User: The target is a SET domain-containing protein.

Target sequence: MSFVDCSKVDVLKTEKKGMGAFANQAIQKDTLIEKGVMRRILCEGNKNPYLFTWSENRDVWAFASGCATFYNTSIQPNCKVVRDFENDIFEIYALSDIQKGEELTHKYKSLEWRECFKELHNEIQ

Starting minibinder: QPWTKEEIELFAKSLRTLLRVAKKNGLKELEKEVEKLLEEMEGGDSDDKFLENFAEIFQKVQIKLR

Computed backbone of the complex, before any changes:
Amino acid sequence: MSFVDCSKVDVLKTEKKGMGAFANQAIQKDTLIEKGVMRRILCEGNKNPYLFTWSENRDVWAFASGCATFYNTSIQPNCKVVRDFENDIFEIYALSDIQKGEELTHKYKSLEWRECFKELHNEIQ
Amino acid sequence: QPWTKEEIELFAKSLRTLLRVAKKNGLKELEKEVEKLLEEMEGGDSDDKFLENFAEIFQKVQIKLR
Repeated sequence: MSFVDCSKVDVLKTEKKGMGAFANQAIQKDTLIEKGVMRRILCEGNKNPYLFTWSENRDVWAFASGCATFYNTSIQPNCKVVRDFENDIFEIYALSDIQKGEELTHKYKSLEWRECFKELHNEIQ
Repeated sequence: QPWTKEEIELFAKSLRTLLRVAKKNGLKELEKEVEKLLEEMEGGDSDDKFLENFAEIFQKVQIKLR
């Protein structure tokens, strides 16, 4: 199985959101930007916003390889994260054409209900 | 739960990226913590506690940069 590293992504400091992921080249809609692995983690994910939910019932947490953790959330994202819970693989696809230098974002699945996301959720509404 | 060589390389990319950001922004103590994690991973000492530490250090860098 071939992985796709995050070679199209630069991680930079943002003005207000800490680190963020940015396109280092133009990316066409539907491009596979990154394909990597998740490692399941036993710690309580509600206290760390950078863990991904890793089951349909939101009772398993995982930490992502590569650059996926560096993406900020948006209610109008330009990327989509596809999760393969059976093989512990994630894929990130472009939802639209993305210009070089544009920030890459996705919508966090747990944005509304995680304690650590309450402040962030209110800021992006 | 041994890590494959591919998994090590993919997570090393995450740590080196975090290290680069910490260095560029003058976060000296967090820089040292990230280097320690990278040594642990490359030395074959990666386990579930390692990932917990990684996630915590990542969060600390984010907080410092906000």

Advisor: Every structure and binding effect here is computed, not measured.

User: Round 1 is L to V at binder position 65, in helix 3, where leucine rests against target K13, G18 and M19. Claim: the variant and the starting design, our reference, bind about equally. True or false?

Advisor: False; predicted binding is far worse, and the variant cannot be placed reliably on the target. Valine is shorter and less comfortable in a helix, so it may fail to reach the M19 patch.

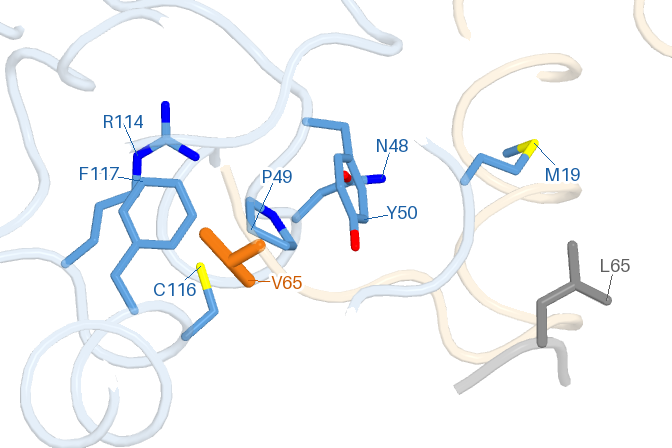
L to V at position 65, overlaid on the earlier pose near target M19 and Y50, with old side chain gray, new orange and target residues blue. Throughout, dashed lines are the polar contacts of just the one model drawn; some don't hold up in repeat predictions, and the text doesn't count them.

User: Round 2 makes three binder substitutions: F to Q at position 11, T to Y at 17 and L to W at 51. F11 lies against target V37, R39 and F63 through S65; T17 against V11 and F70; L51 against R39 and I41. Would this bind less well than the reference?

Advisor: Yes, far less well in the prediction, with no dependable binding arrangement. Losing a well-packed ring or crowding the other two sites could each be responsible.

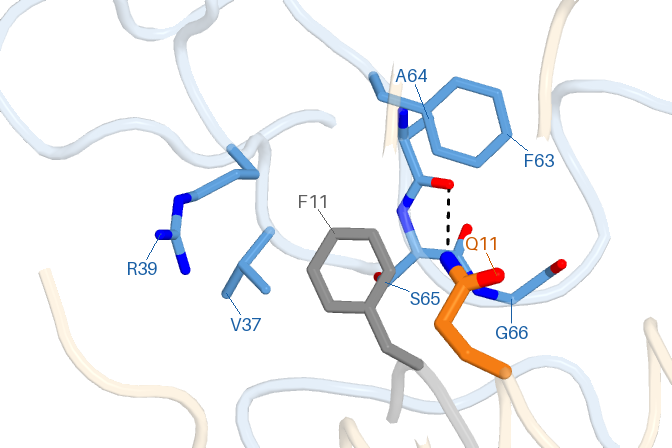
F to Q at position 11, beside target V37, R39 and F63.

User: Round 3 is F to Y at position 11 alone, on that same patch. Tell me whether it leaves binding better or worse.

Advisor: Better, as modelled, and it becomes the reference. Binder Y11 keeps phenylalanine's contacts and adds hydrogen bonds to the backbone of target R39 and F63, while binder F58 gains contact with F63. The ring probably preserves the fit while its hydroxyl satisfies nearby backbone groups.

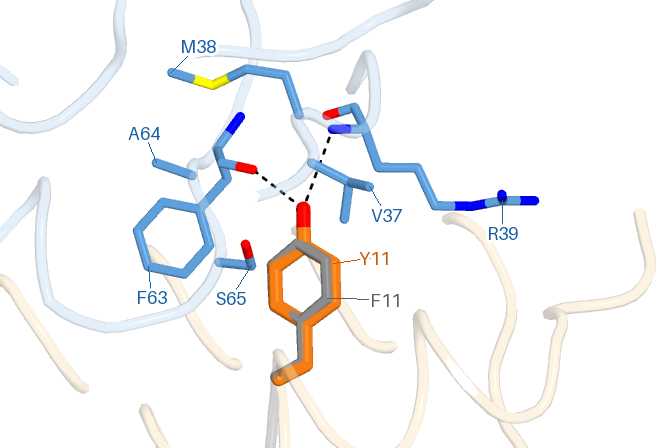
F to Y at position 11, among target V37, R39, F63 and S65.

User: Round 4 combines E to W at position 7, S to Y at 14 and E to Q at 56. E7 touches target V37 and forms a salt bridge with R39, S14 hydrogen-bonds to the G66 backbone, and E56 grazes N48. What's the effect on binding?

Advisor: Negative, and strongly so by prediction; no convincing complex forms. Tryptophan cannot make the salt bridge, and tyrosine may be too large beside G66, but neither is tested alone.

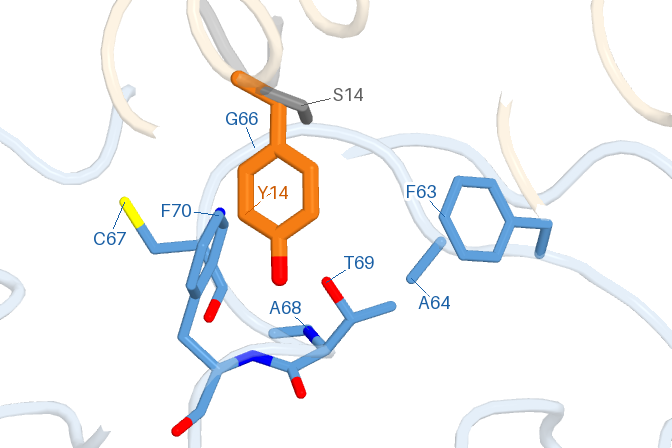
S to Y at position 14, overlaid on the earlier pose near target G66 and F70.

User: Round 5 is R to N at position 66, the binder's last residue, which only brushes target K16, K17 and G18. Is this a stronger binder than the reference?

Advisor: No, it is predicted to be weaker. Asparagine brushes the same residues, so the contacts do not explain the loss.

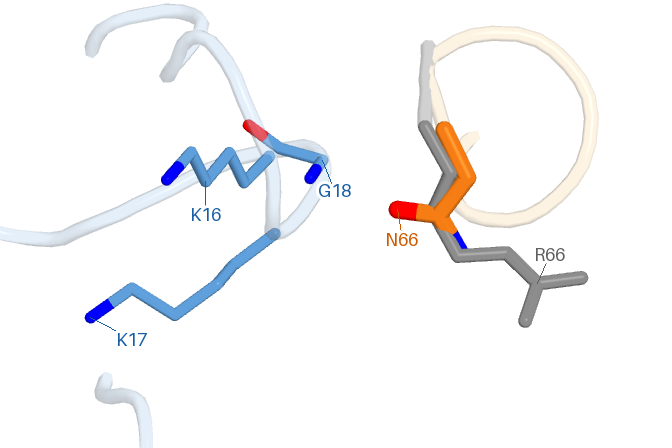
R to N at position 66, beside target K16, K17 and G18.

User: Round 6 is L to G at position 10, in helix 1. Leucine touches target F3 and V37, and its backbone hydrogen-bonds to that of G66. Claim: variant and reference bind about equally. True or false?

Advisor: True, the predictions are about equal, and the reference stays. The backbone bond survives, but the F3 and V37 contacts go. Binder Y11 and S14 also lose some packing, while E52 gains a hold on target L42. Either that compensates, or the leucine side chain contributes little.

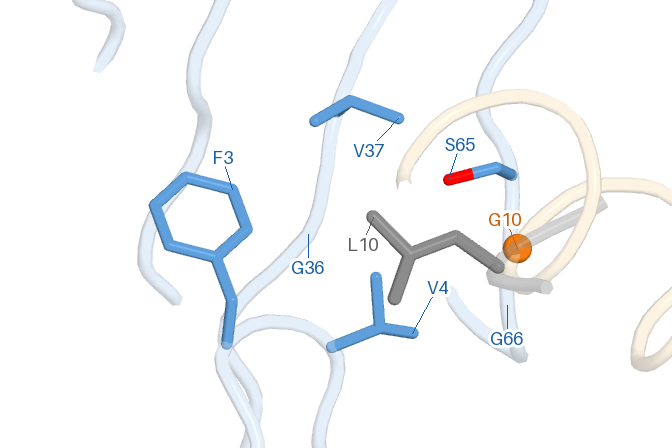
L to G at position 10, near target F3, V37 and G66.

User: Round 7 is S to T at position 14, where serine nestles against target G66 and bonds to its backbone. Would this bind less well?

Advisor: Yes, predicted binding is weaker. Threonine keeps the hydrogen bond but leans on target F70 instead. Binder L10 loses its backbone bond to G66, and L18 loses contact with F70, suggesting that the extra methyl nudges helix 1.

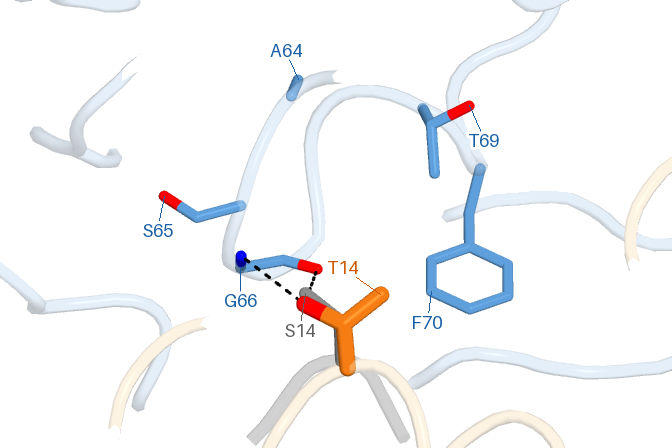
S to T at position 14, near target G66 and F70.

User: Round 8 combines F to E at position 54, A to N at 55 and L to V at 65. F54 and A55 touch target F63, A55's backbone bonds to N48, and L65 covers the M19 patch. Better or worse?

Advisor: Far worse, with no trustworthy placement predicted. V65 is already very costly alone, so this says little about the polar substitutions beside F63.

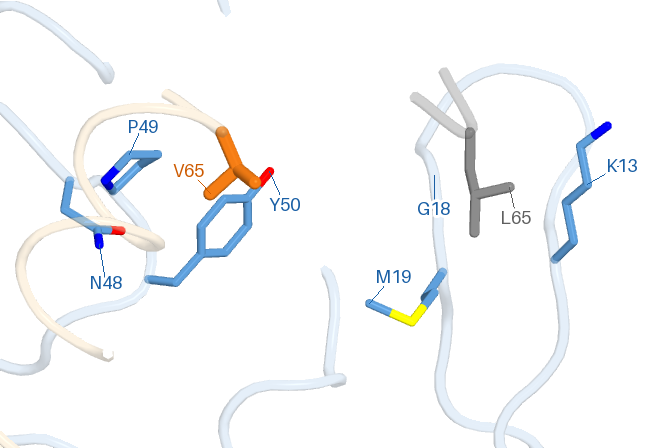
L to V at position 65, overlaid on the earlier pose near target K13, G18 and M19.

User: Round 9 brings Q to S at position 1, V to I at 21 and Q to M at 62. Q1's backbone bonds to target R39, and V21 touches M19. Q62 touches G18, M19 and Y50 and bonds to the M19 backbone. What's the effect?

Advisor: Positive, by prediction, and all three carry forward. Binder I21 and M62 both touch target M19 and now reach F70, and M62 retains Y50. The hydrogen bonds from positions 1 and 62 disappear, as does some packing by binder L18 and F58, while E52 bonds to the target's L42 backbone. Better hydrophobic filling around M19 and F70 is a plausible reason, though no single substitution can take the credit.

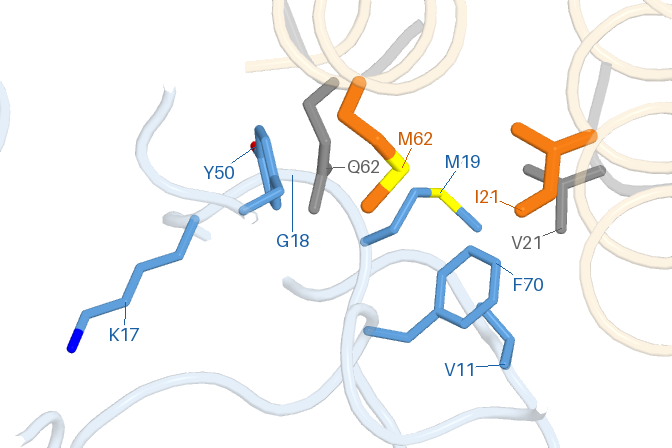
Q to M at position 62 and V to I at 21, around target M19, Y50 and F70.

User: Round 10 is W to F at position 3, F to V at 50 and L to F at 51. W3 touches target R39, F50 has no lasting target contact, and L51 touches R39, I41 and F63. Is this a stronger binder?

Advisor: No, it is modelled as far weaker. Both new phenylalanines touch R39, but position 51 loses I41 and F63, and V50 stays off the target. Despite new hydrogen bonds elsewhere, binder E7 loses its salt bridge, and E6 and L10 lose target F3. If F50 supports the binder's own fold, shrinking it could cause such shifts.

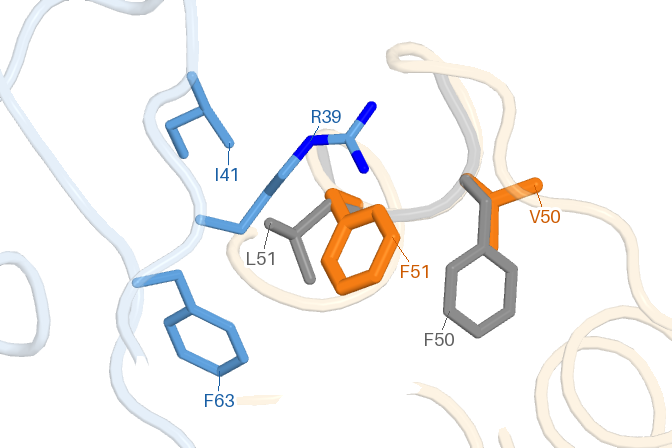
L to F at position 51 and F to V at 50, with target R39, I41 and F63.

User: Round 11 combines W to F at position 3, L to G at 10 and R to N at 66. W3 touches target R39, L10 touches F3 and V37, and R66 skims K17, G18 and Y50. Claim: binding stays about equal. True or false?

Advisor: False; it is predicted to worsen. Binder F3 still meets R39, G10 keeps only its backbone bond to G66, and N66 skims G18 and Y50. The earlier single substitutions make N66 a suspect, without proving it.

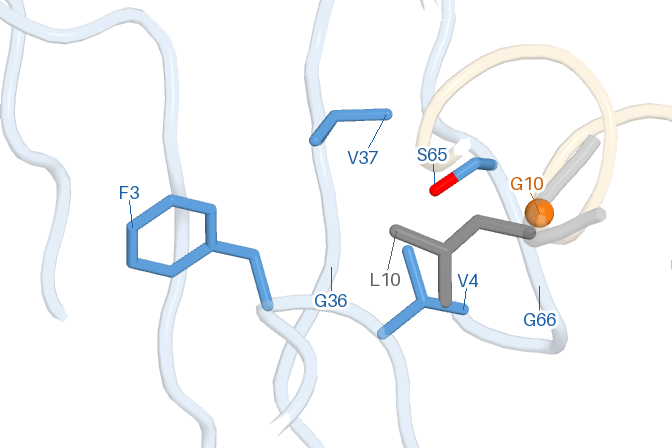
L to G at position 10, beside target F3, V37 and G66.

User: Round 12 combines W to F at position 3, S to T at 14 and L to F at 51. W3 meets target R39, S14 meets G66, and L51 meets R39, I41 and F63. Would this bind less well?

Advisor: No, it is expected to bind better and becomes the reference. T14 keeps the G66 hydrogen bond and touches target F70. Binder F51 rests on R39, which binder F3 now only grazes; E7 loses contact with V37, and Y11 its packing against R39. These contacts do not explain the gain. Each substitution has appeared in a weaker variant, so context seems to matter, and the contrast with round 10 adds suspicion of V50.

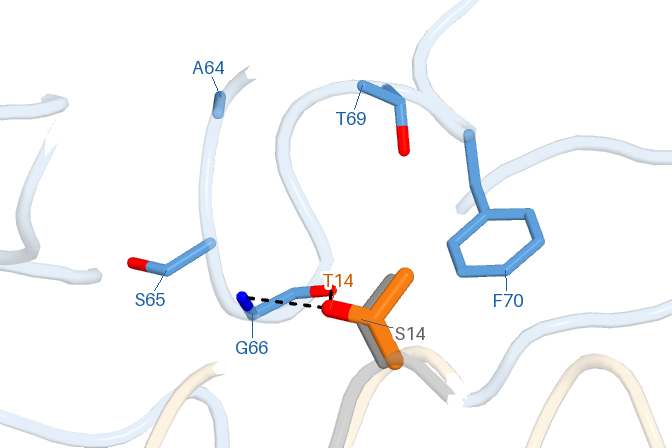
S to T at position 14, beside target G66, T69 and F70.

User: Round 13 is L to T at position 10, R to W at 20 and M to I at 62. L10 touches target F3 and V37, R20 bonds to the V11 backbone, and M62 touches M19, Y50 and F70. Better or worse?

Advisor: Far worse in the prediction, which finds no reliable docking position. Threonine and isoleucine branch close to the backbone and may fit these helical sites poorly, while tryptophan may forfeit the V11 bond. Their effects cannot be separated here.

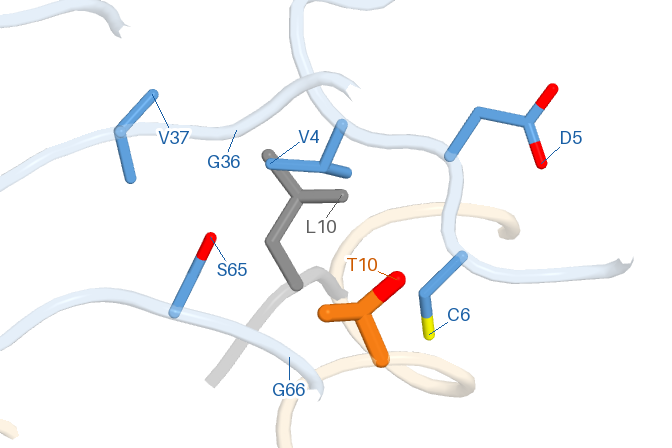
L to T at position 10, near target V37, S65 and G66.

User: Round 14 repeats L to G at position 10 on the current reference, where leucine still touches target F3 and V37 and bonds to G66. The effect?

Advisor: Neutral, as computed, so L10 stays. Again only the backbone bond remains. Binder E6 gains target V4, Y11 trades V37 for R39, and T14 loses F70. Two similar results suggest that the leucine side chain is dispensable.

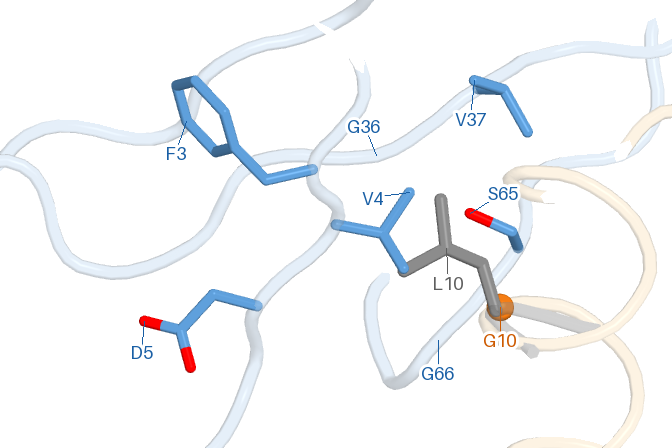
L to G at position 10, with target F3, V4, V37 and G66.

User: Round 15 is R to W at position 20 alone, where arginine hydrogen-bonds to the backbone of target V11. Is this a stronger binder?

Advisor: No, weaker by prediction. Tryptophan loses that bond and makes only glancing contact with target M19. Arginine's long, flexible hydrogen-bond donor probably suits this backbone site better than a rigid ring.

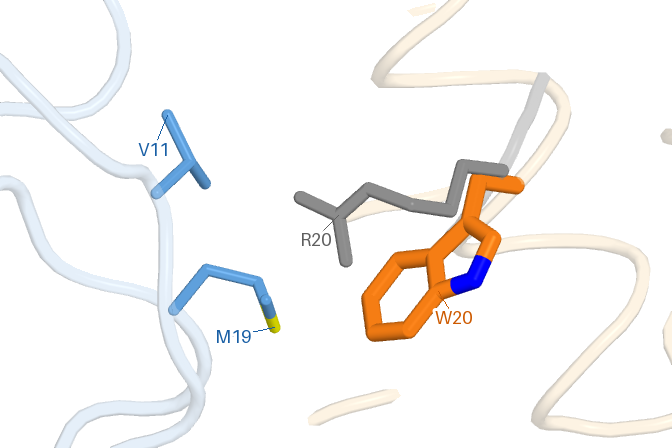
R to W at position 20, near target V11 and M19.

User: Round 16 combines R to L at position 20, E to L at 52 and F to H at 54. R20 and E52 bond to the backbones of target V11 and L42, respectively, and F54 touches F63. Claim: binding stays about equal. True or false?

Advisor: False; predicted binding is far worse. Binder L20 has no stable target contact, L52 touches C43, and H54 still meets F63. Losing both hydrogen bonds and putting a more polar ring against F63 could all contribute.

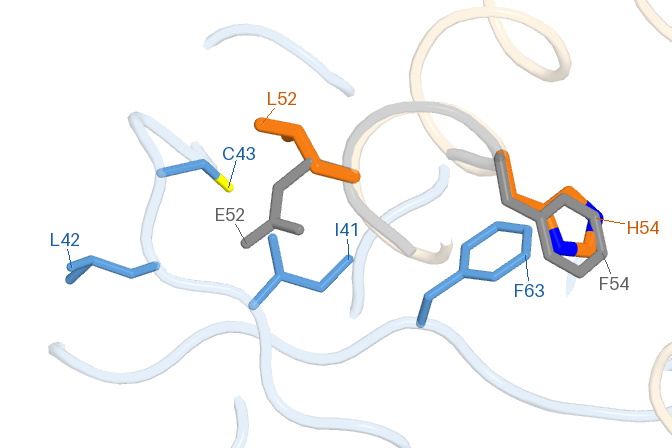
E to L at position 52 and F to H at 54, near target L42, C43 and F63.

User: Round 17 is E to L at position 6, Y to M at 11 and E to I at 52. E6 touches target F3, Y11 bonds to the R39 and F63 backbones, and E52 bonds to L42. Would this bind less well?

Advisor: Yes, far less well as modelled, with no credible bound arrangement. Methionine lacks the ring and hydroxyl that appear useful in round 3, though the other substitutions may share responsibility.

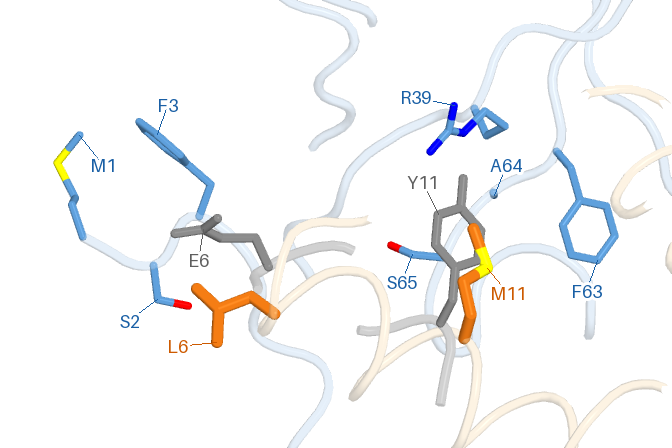
Y to M at position 11 and E to L at 6, near target F3, R39 and F63.

User: Which design is best overall, and what does this target want?

Advisor: The round 12 design, which has a confidently modelled interface and is predicted to bind far better than the start. Its substituted residues are S1, F3, Y11, T14, I21, F51 and M62.

Final sequence: SPFTKEEIELYAKTLRTLLRIAKKNGLKELEKEVEKLLEEMEGGDSDDKFFENFAEIFQKVMIKLR

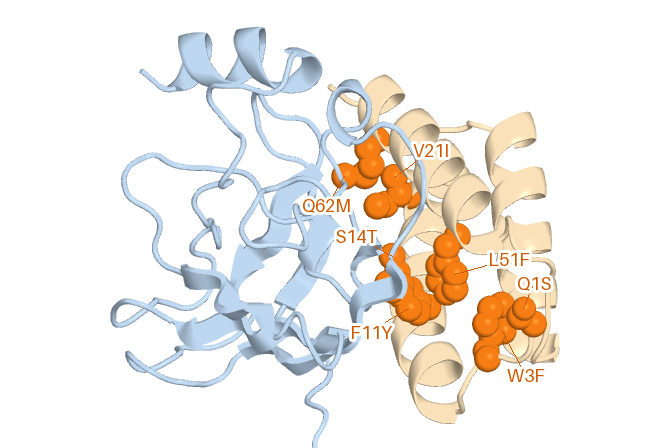
The final complex, with target pale blue, binder pale orange and side chains changed from the start as orange spheres.

The predictions favor tyrosine at binder position 11, with its ring against target V37 and F63 through S65 and hydrogen bonds to the nearby backbone. They also favor hydrophobic coverage of target M19, Y50, F63 and F70, supplied by binder I21, F54, F58, M62 and L65. Of these, only L65 is tested alone.

Among polar residues, they favor keeping binder R20 for the target's V11 backbone, and R66, which ends up bonded to target Y50. With less direct evidence, they favor E7 opposite target R39, E52 by L42, and a small hydroxyl residue at 14 beside G66, where the choice of serine or threonine depends on context. Position 10 tolerates glycine, with its backbone bond intact.

The substitutions to avoid on these predictions are valine at 65, tryptophan at 20 and asparagine at 66. More tentatively, avoid removing the ring at 11 or shrinking binder F50, even though it makes no lasting contact with the target.